Fitting a nanobody to an enoyl-CoA hydratase family protein

The target was an enoyl-CoA hydratase/isomerase family protein from Alphaproteobacteria. The site was a mostly helical surface, where glycines, alanines and leucines lay among polar and charged side chains.

Target sequence: MTAKRVLSEHRTLPSGRLVADILLHAATRCNSLEPQILGELQTAFADALSAKAAFVTLTGDGRHFSTGGDVEAFHEAGDRYGYAERLVGQLQAIVGGMLASNAIIVAAAQGATTGGSAGLLFAADLVIMSEDAFLQPYYAEVGFAPDGGWCALLPERIGAGRALAVQLENRRIPARDALAFGIANRIVPADQLQSALAETVERLDADHVVDAMIAAKRLVWDEGRLDQIANRLAAEHAAFCAEIVKPGTERGMARFLSAL

Starting nanobody sequence: QVQLVESGGGLVQAGGSLRLSCAASGLTFSYYDFGWFRQAPGKEREFVAAIFLDGFTYYADSVKGRFTISRDNSKNTQYLQMNSLKPEDTAVYYCAAARLFNIVDPERYRYWGQGTQVTVSS

Structure prediction before any mutation:
């Protein structure tokens, strides 16, 4: 078990400023969230911030950005509570850290971004989606409480009523709607996703003052709002762990897995 | 009312070991990330190690393999085990706490201890 599931490269822009390019690199598993990929992602972000990166890019290889937690892994875990506590704890730490960071984070997503993986887009500062991309929660179908920021972050962007309806209906949010709702900032054809990402970072660095952009991020995510978000992320974590051990959730997982 | 209190500093010969403790009160310990920073005379405060609420640890390159950060939520205490100490490890060591986290940036840590002196003689 030594193959990396996250790749990270640092590069220098013409300005001399550093970019950390972070890639979810488990396409054969649809970049699903599990302890190794989340641990490597935590390390990649920590390395980027330690190196004083001005920009961080986040992408995923293969057909899908990331399909969220592996339902089979939860179902088969000997200690479901302990597994959920660990995995959701890793995810919520990454999501919170992205909001609190002093770097501009630009994510690019293709295909599916489902379950807790959507938190990586909710916490990014700018999001580019390919035309085929979509978000979908799946929690109500499986019997999980939401994590990743579907309840902690998404209401900030789209309002509490719409965010709740998305959960209750297991609503697919295609790229067009994500743009209209302000979840995504740009939509491009799938074959232009990587070039659009690179151009966005280069244009921001060339055309704007990076320190002013970071100052704006700090004002938007001020200490009071970050404290509220931290409380909400903790509430999601606790709810997920409480639900994962219930009989109804066991039946939901079993039904979901049998239909695969 | 949040208090972080470091202990365990002192004088040690090069190659020796020390264990620093940071006892926290006035916060829900299990919901916080913790870090250690150090400041030598005439230098800027520098990152040493961090431990996330989920148990993830991260270390400055200068201390990897020699220092180990840990936490005991039942005792509301985090620890820094420092092995194979070198004279350049001499500094005041500060523990710090944050709810949401930028590991290496001291400005993102909201609460700080008073510091404890570590002196490594050759």
């Amino acid at each position: 078990m030594t193959a990396k599931r996250v790749l990270s490269e640092h590069r220098t822009l013409p300005s001399g400023r550093l970019v950390a390019d972070i890639l979810l690199h488990a396409a054969t598993r649809c970049n699903s969230l599990e302890p190794q990929i989340l641990g490597e992602l935590q390390t990649a972000f920590a390395d980027a911030l330690s190196a004083k990166a001005a920009f961080v890019t986040l992408t995923g290889d293969g057909r899908h950005f990331s399909t969220g937690g592996d339902v089979e892994a939860f179902h088969e875990a000997g200690d479901r509570y302990g597994y959920a506590e660990r995995l959701v704890g890793q995810l919520q730490a990454i999501v919170g850290g992205m909001l609190a960071s002093n770097a501009i984070i630009v994510a690019a997503a293709q295909g599916a971004t489902t379950g807790g993986s959507a938190g990586l887009l909710f916490a990014a500062d700018l999001v580019i989606m390919s035309e085929d991309a979509f978000l979908q929660p799946y929690y109500a179908e499986v019997g999980f409480a939401p994590d990743g920021g579907w309840c902690a972050l998404l209401p900030e962007r789209i309002g509490a009523g719409r965010a709740l309806a998305v959960q209750l209906e297991n609503r697919r949010i295609p790229a067009r709607d994500a743009l209209a709702f302000g979840i995504a900032n740009r939509i491009v054809p799938a074959d232009q996703l990587q070039s659009a990402l690179a151009e966005t970072v280069e244009r921001l660095d060339a055309d704007h003052v990076v320190d002013a952009m970071i100052a704006a991020k700090r004002l938007v995510w001020d200490e009071g709002r970050l404290d509220q978000i931290a409380n909400r992320l903790a509430a999601e974590h606790a709810a997920f762990c409480a639900e994962i051990v219930k009989p109804g959730t066991e039946r939901g997982m079993a039904r979901f897995l049998s239909a695969l | 009312q949040v208090q972080l209190v470091e202990s365990g500093g002192g004088l040690v010969q090069a190659g020796g070991s020390l264990r620093l403790s940071c006892a926290a009160s006035g916060l829900t310990f299990s919901y916080y990330d913790f870090g250690w920073f150090r400041q030598a005379p005439g230098k800027e405060r520098e990152f040493v190690a961090a431990i996330f609420l989920d148990g993830f640890t991260y270390y400055a390159d200068s201390v990897k393999g020699r220092f180990t950060i840990s936490r005991d939520n039942s005792k509301n205490t985090q620890y820094l085990q420092m092995n194979s100490l070198k004279p350049e490890d001499t500094a005041v060591y500060y523990c710090a706490a944050a709810r949401l986290f930028n590991i290496v940036d001291p400005e993102r840590y909201r609460y700080w201890g008073q510091g404890t002196q570590v002196t490594v003689s050759s």

Residues are numbered sequentially along each chain, without an antibody numbering scheme. The nanobody met the target mainly through two of its three binding loops, CDR2 and CDR3. However plausible, all the structures and binding effects here were computed, not measured.

The first mutant put isoleucine in place of Phe101, a CDR3 residue that grazed the target's Gly97 and Ala100. This was predicted to boost binding and was kept. Isoleucine only brushed Ala100, so the smaller side chain may simply have let the loop settle better.

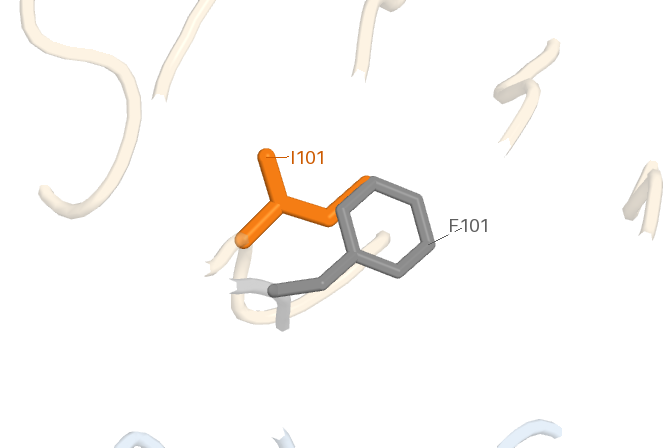
Isoleucine (orange) in place of Phe101 (gray), with no target residue (blue in other close-ups) near enough to be drawn. In every panel, a dashed line is a polar contact in that particular model; the text counts only contacts that most of the models share.

In CDR2, serine was tried in place of Phe56, whose ring lay against the target's Gln42, Thr43 and Ala46. Predicted binding fell sharply from that of the best design so far. No reliable binding position emerged, probably because serine could not cover that stretch of helix.

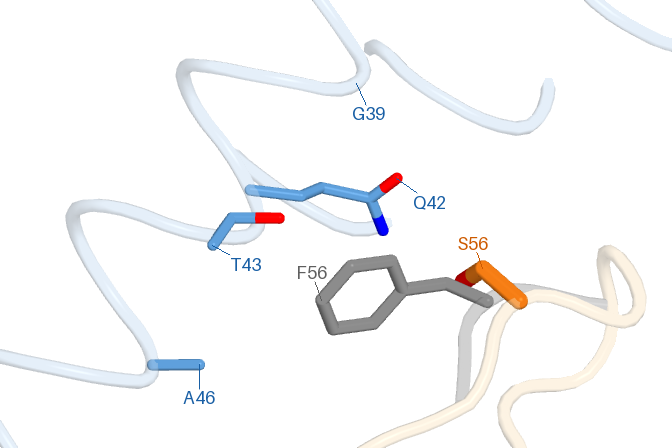
Serine in place of Phe56, overlaid on the earlier pose beside target Gln42, Thr43 and Ala46.

Next came asparagine in place of CDR3's Arg110, which formed salt bridges with the target's Glu223 and Asp227. The substitution was predicted to be neutral and was dropped. Asparagine hydrogen-bonded to Glu223, perhaps compensating for the lost charge pairs.

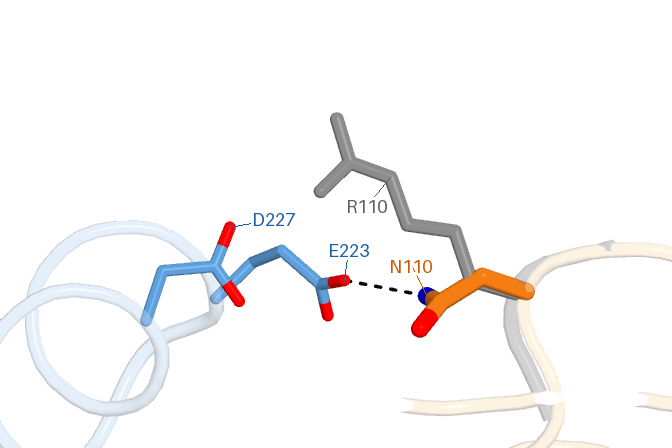
Asparagine in place of Arg110, with target Glu223 and Asp227.

A triple mutant put arginine in place of CDR1's Tyr31, which had no steady contact, aspartate in place of the binder's Asn102, which touched target Ser101, and proline in place of Ile103, which touched target Ala46. Together they were predicted to be beneficial, and all were carried forward. Asp102 rested against target Leu49 and Ser101 and hydrogen-bonded to the backbone of the target's own Asn102, while Arg31 and Pro103 made only glancing contacts. Proline may have stiffened CDR3, but no single substitution could be credited.

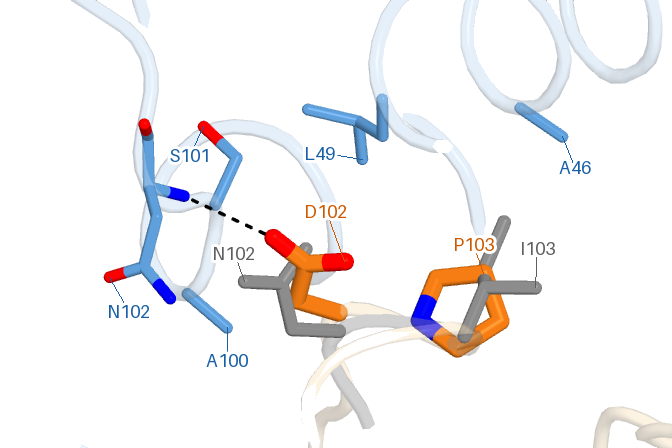
Aspartate and proline in place of binder Asn102 and Ile103, with target Leu49, Ser101 and Asn102.

Histidine then went in place of Arg31, and tyrosines in place of Asp54 and Asp105. On the target, the arginine had grazed Asn231 and Ala234, the first aspartate had hydrogen-bonded to Gln42, and the second had paired with Arg218. The set was predicted to diminish binding. The tyrosines found target Gly89, His237 and Asn102, which perhaps did not repay the lost hydrogen bond and salt bridge.

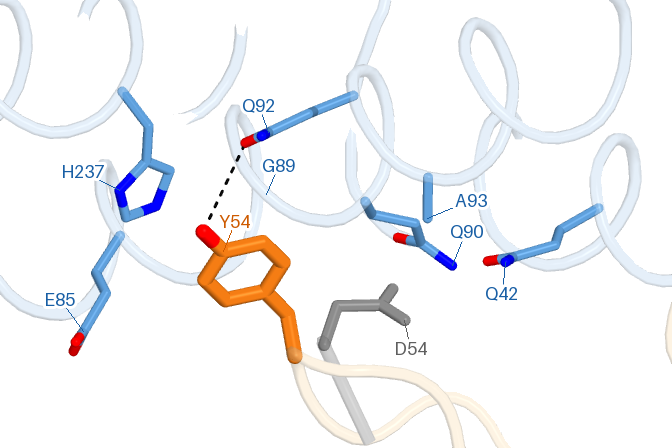
Tyrosine in place of Asp54, with target Gln42, Gly89 and His237.

Another mutant had aspartate in place of Tyr58, tyrosine in place of Asp102 and alanine in place of Val104. Tyr58 had covered the target's Ala46, Asp47 and Ser50, hydrogen-bonding to Asp47, and the other two had pressed on its Leu49. The predicted effect was strongly deleterious, leaving no convincing complex. Repulsion from Asp47 and lost packing were both plausible causes.

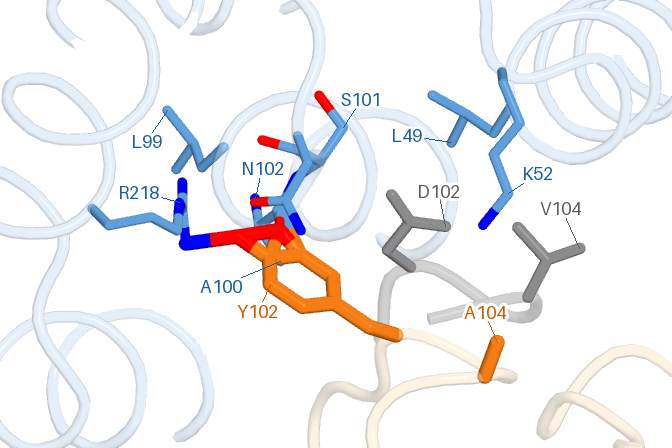
Tyrosine and alanine in place of Asp102 and Val104, with target Leu49, Ser101 and Asn102.

Glutamate in place of Arg31, serine in place of Asp54 and asparagine in place of Asp102 altered residues touching the target's Ala234, Gln42 and Ser101, respectively. Predicted binding was essentially unchanged, and none was kept. The hydrogen bonds from positions 54 and 102 vanished, possibly offset by gains such as a salt bridge from binder Arg108 to target Glu223.

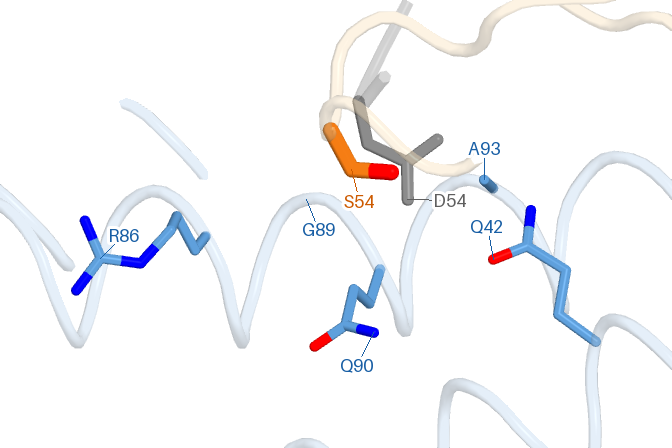
Serine in place of Asp54, with target Gln42, Gly89 and Gln90.

Lysine was tried in place of Pro103, which only skimmed the target's Leu49. It was predicted to diminish binding greatly, and the nanobody could not be placed with confidence. With so little contact to lose, altered loop shape or a poorly accommodated charge seemed likely.

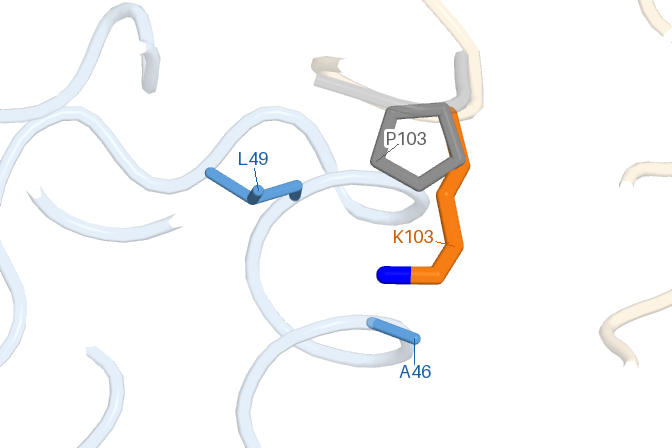
Lysine in place of Pro103, with target Ala46 and Leu49.

A CDR2 mutant put glutamate in place of Asp54 and lysine in place of Tyr58, the hydrogen-bond partners of target Gln42 and Asp47. The pair was predicted to be highly deleterious and gave no dependable pose. Both charges had now fared badly at position 58, suggesting that the ring mattered, though neither was tested alone.

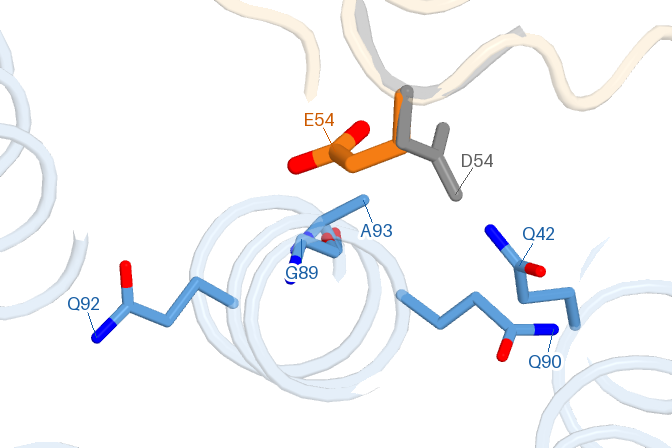
Glutamate in place of Asp54, overlaid on the earlier pose beside target Gln42, Gly89 and Gln90.

Tryptophan in place of Ile101 revisited a light contact with the target's Gly97 and Ala100. A large loss of binding was predicted. Tryptophan added no contacts, while binder Asp102 lost its hold on target Ser101 and Asn102, and binder Val104 left target Leu49. Its bulk probably displaced the loop, consistent with isoleucine's earlier advantage over phenylalanine.

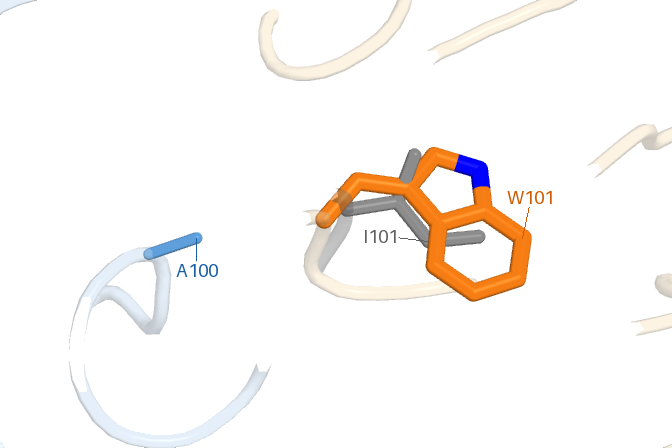
Tryptophan in place of Ile101, with target Ala100.

Asparagine went in place of Asp54, which hydrogen-bonded to the target's Gln42 and lay against its Gly89 and Gln90. Predicted to boost binding, this became the best design so far. Asn54 retained only the Gly89 contact, so contacts did not explain the gain. Shedding charge while keeping shape may have made it easier to give up surrounding water.

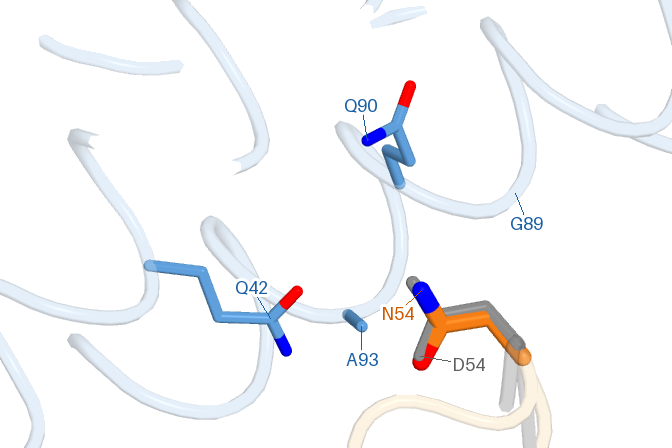
Asparagine in place of Asp54, with target Gln42, Gly89 and Gln90.

Next door, glycine was put in place of Leu53, which brushed the target's Gln92. The prediction was neutral, and leucine stayed. Glycine made no steady contact, suggesting that the side chain had contributed little.

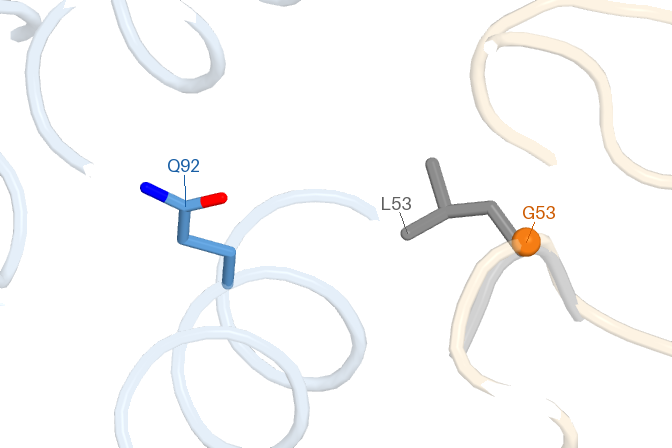
Glycine in place of Leu53, with target Gln92.

Aspartate in place of Phe56 was combined with alanine in place of Pro103. The ring had covered target Gln42, Thr43 and Ala46, and the proline had grazed target Leu49. Binding was predicted to drop steeply, with no credible placement. Losing the ring could have sufficed, as it had with serine, so alanine's effect remained unknown.

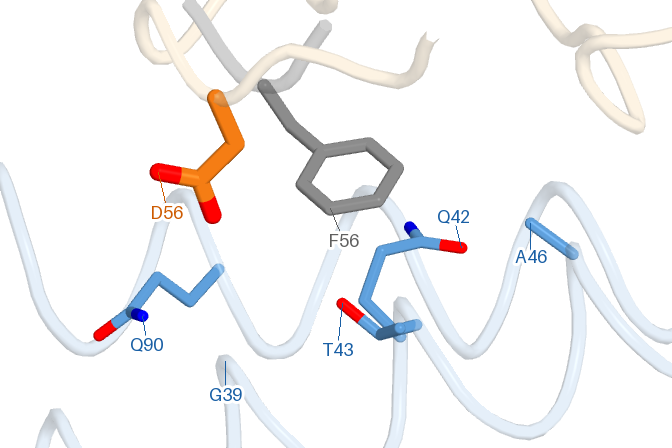
Aspartate in place of Phe56, with target Gln42, Thr43 and Ala46.

A mutant spanning all three loops put glutamine in place of Arg31, isoleucine in place of Phe52 and serine in place of Val104. The first two had touched the target lightly, whereas valine had sat against its Leu49 and Ser50. This was predicted to be severely deleterious, and the pose became uncertain. Losing valine's nonpolar contact was a possible cause, though not an isolated one.

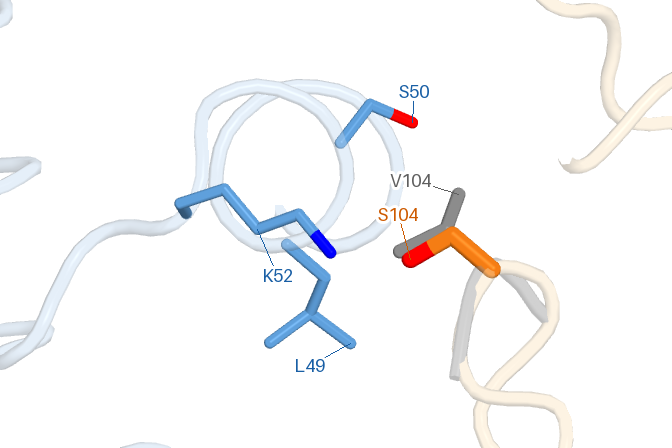
Serine in place of Val104, with target Leu49, Ser50 and Lys52.

Leucine in place of Phe56 changed the side chain lying over target Gln42, Thr43 and Ala46. It was predicted to diminish binding drastically, with no trustworthy arrangement of the partners. Being hydrophobic was apparently insufficient, and the patch seemed to need a broad, flat ring.

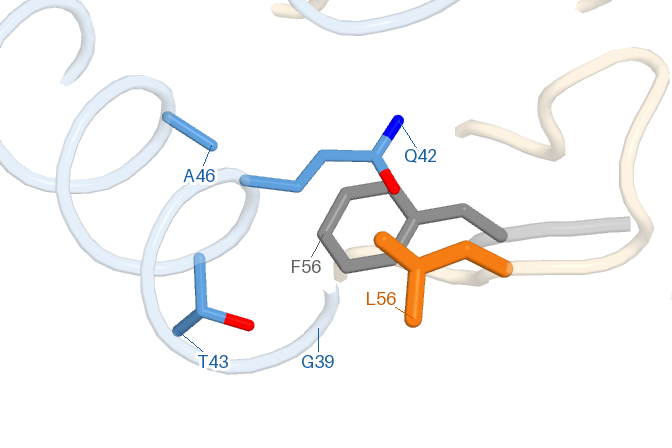
Leucine in place of Phe56, with target Gln42, Thr43 and Ala46.

In CDR3, methionine went in place of Ile101, glycine in place of Asp105 and lysine in place of Glu107. Isoleucine had skimmed target Gly97 and Ala100, and both acids had formed salt bridges with target Arg218. The combination was predicted to be very deleterious. Methionine kept the light contacts, but both bridges disappeared, as did the hydrogen bond from binder Asp102. Removing negative charge beside Arg218 probably contributed.

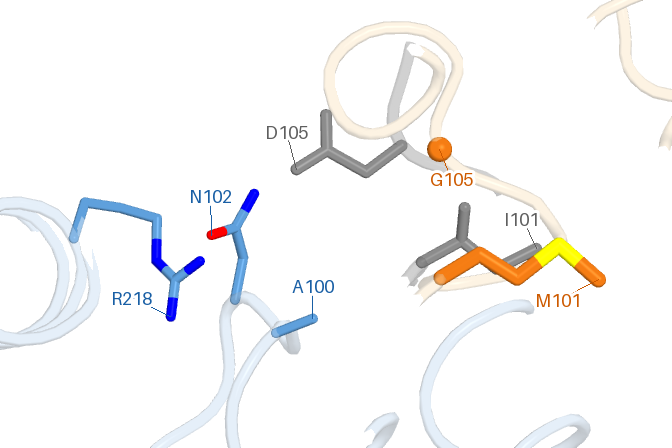
Methionine and glycine in place of Ile101 and Asp105, with target Ala100, Asn102 and Arg218.

Asparagine in place of CDR1's Asp33, which had no steady target contact, was paired with alanine in place of Leu53, which grazed target Gln92. The two were predicted to be beneficial and were kept. Neither touched the target steadily, yet binder Arg99, Leu100 and Arg108 gained contacts with target Ala230, Ile229 and Leu226, respectively. The effect was presumably indirect and could not be assigned to either substitution.

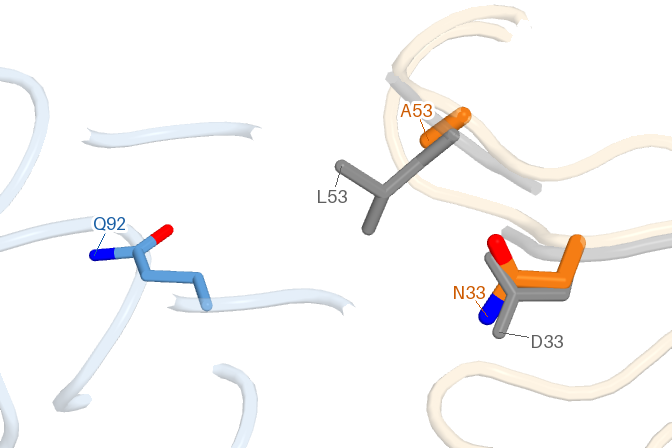
Alanine and asparagine in place of Leu53 and Asp33, with target Gln92.

That mutant was the best overall and was predicted to bind far better than the starting nanobody. Its new residues were Arg31, Asn33, Ala53, Asn54, Ile101, Asp102 and Pro103.

Final sequence: QVQLVESGGGLVQAGGSLRLSCAASGLTFSRYNFGWFRQAPGKEREFVAAIFANGFTYYADSVKGRFTISRDNSKNTQYLQMNSLKPEDTAVYYCAAARLIDPVDPERYRYWGQGTQVTVSS

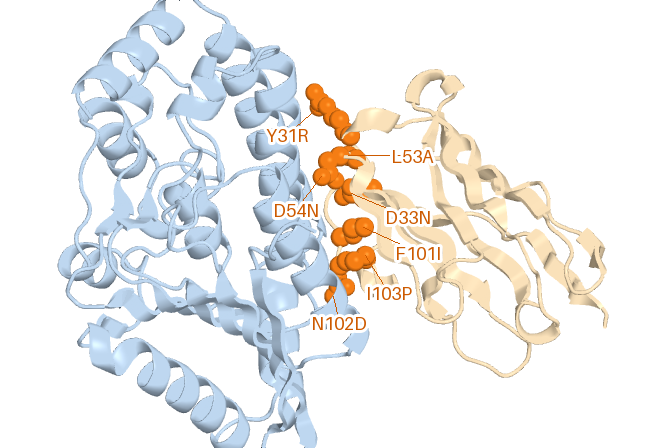
The final complex, with the target pale blue, the nanobody pale orange and its changed side chains as orange spheres.

For this target, the predictions favored aromatic rings at binder positions 56 and, less certainly, 58, lying along the target helix from Gln42 to Ser50. In CDR3 they favored a nonpolar valine at 104, a moderately sized isoleucine at 101, aspartate and proline at 102 and 103, and acids at 105 and 107 facing target Arg218. Binder Arg99, Leu100 and Arg108 also carried the interface but were never varied. Position 54 preferred asparagine to aspartate, while 53 and 110 tolerated smaller residues. The predictions argued against removing the ring at 56, a bulky aromatic at 101 and lysine at 103. On the weaker evidence of combined substitutions, they also discouraged charge at 58, shrinking Val104 and stripping away the acids beside the target's Arg218.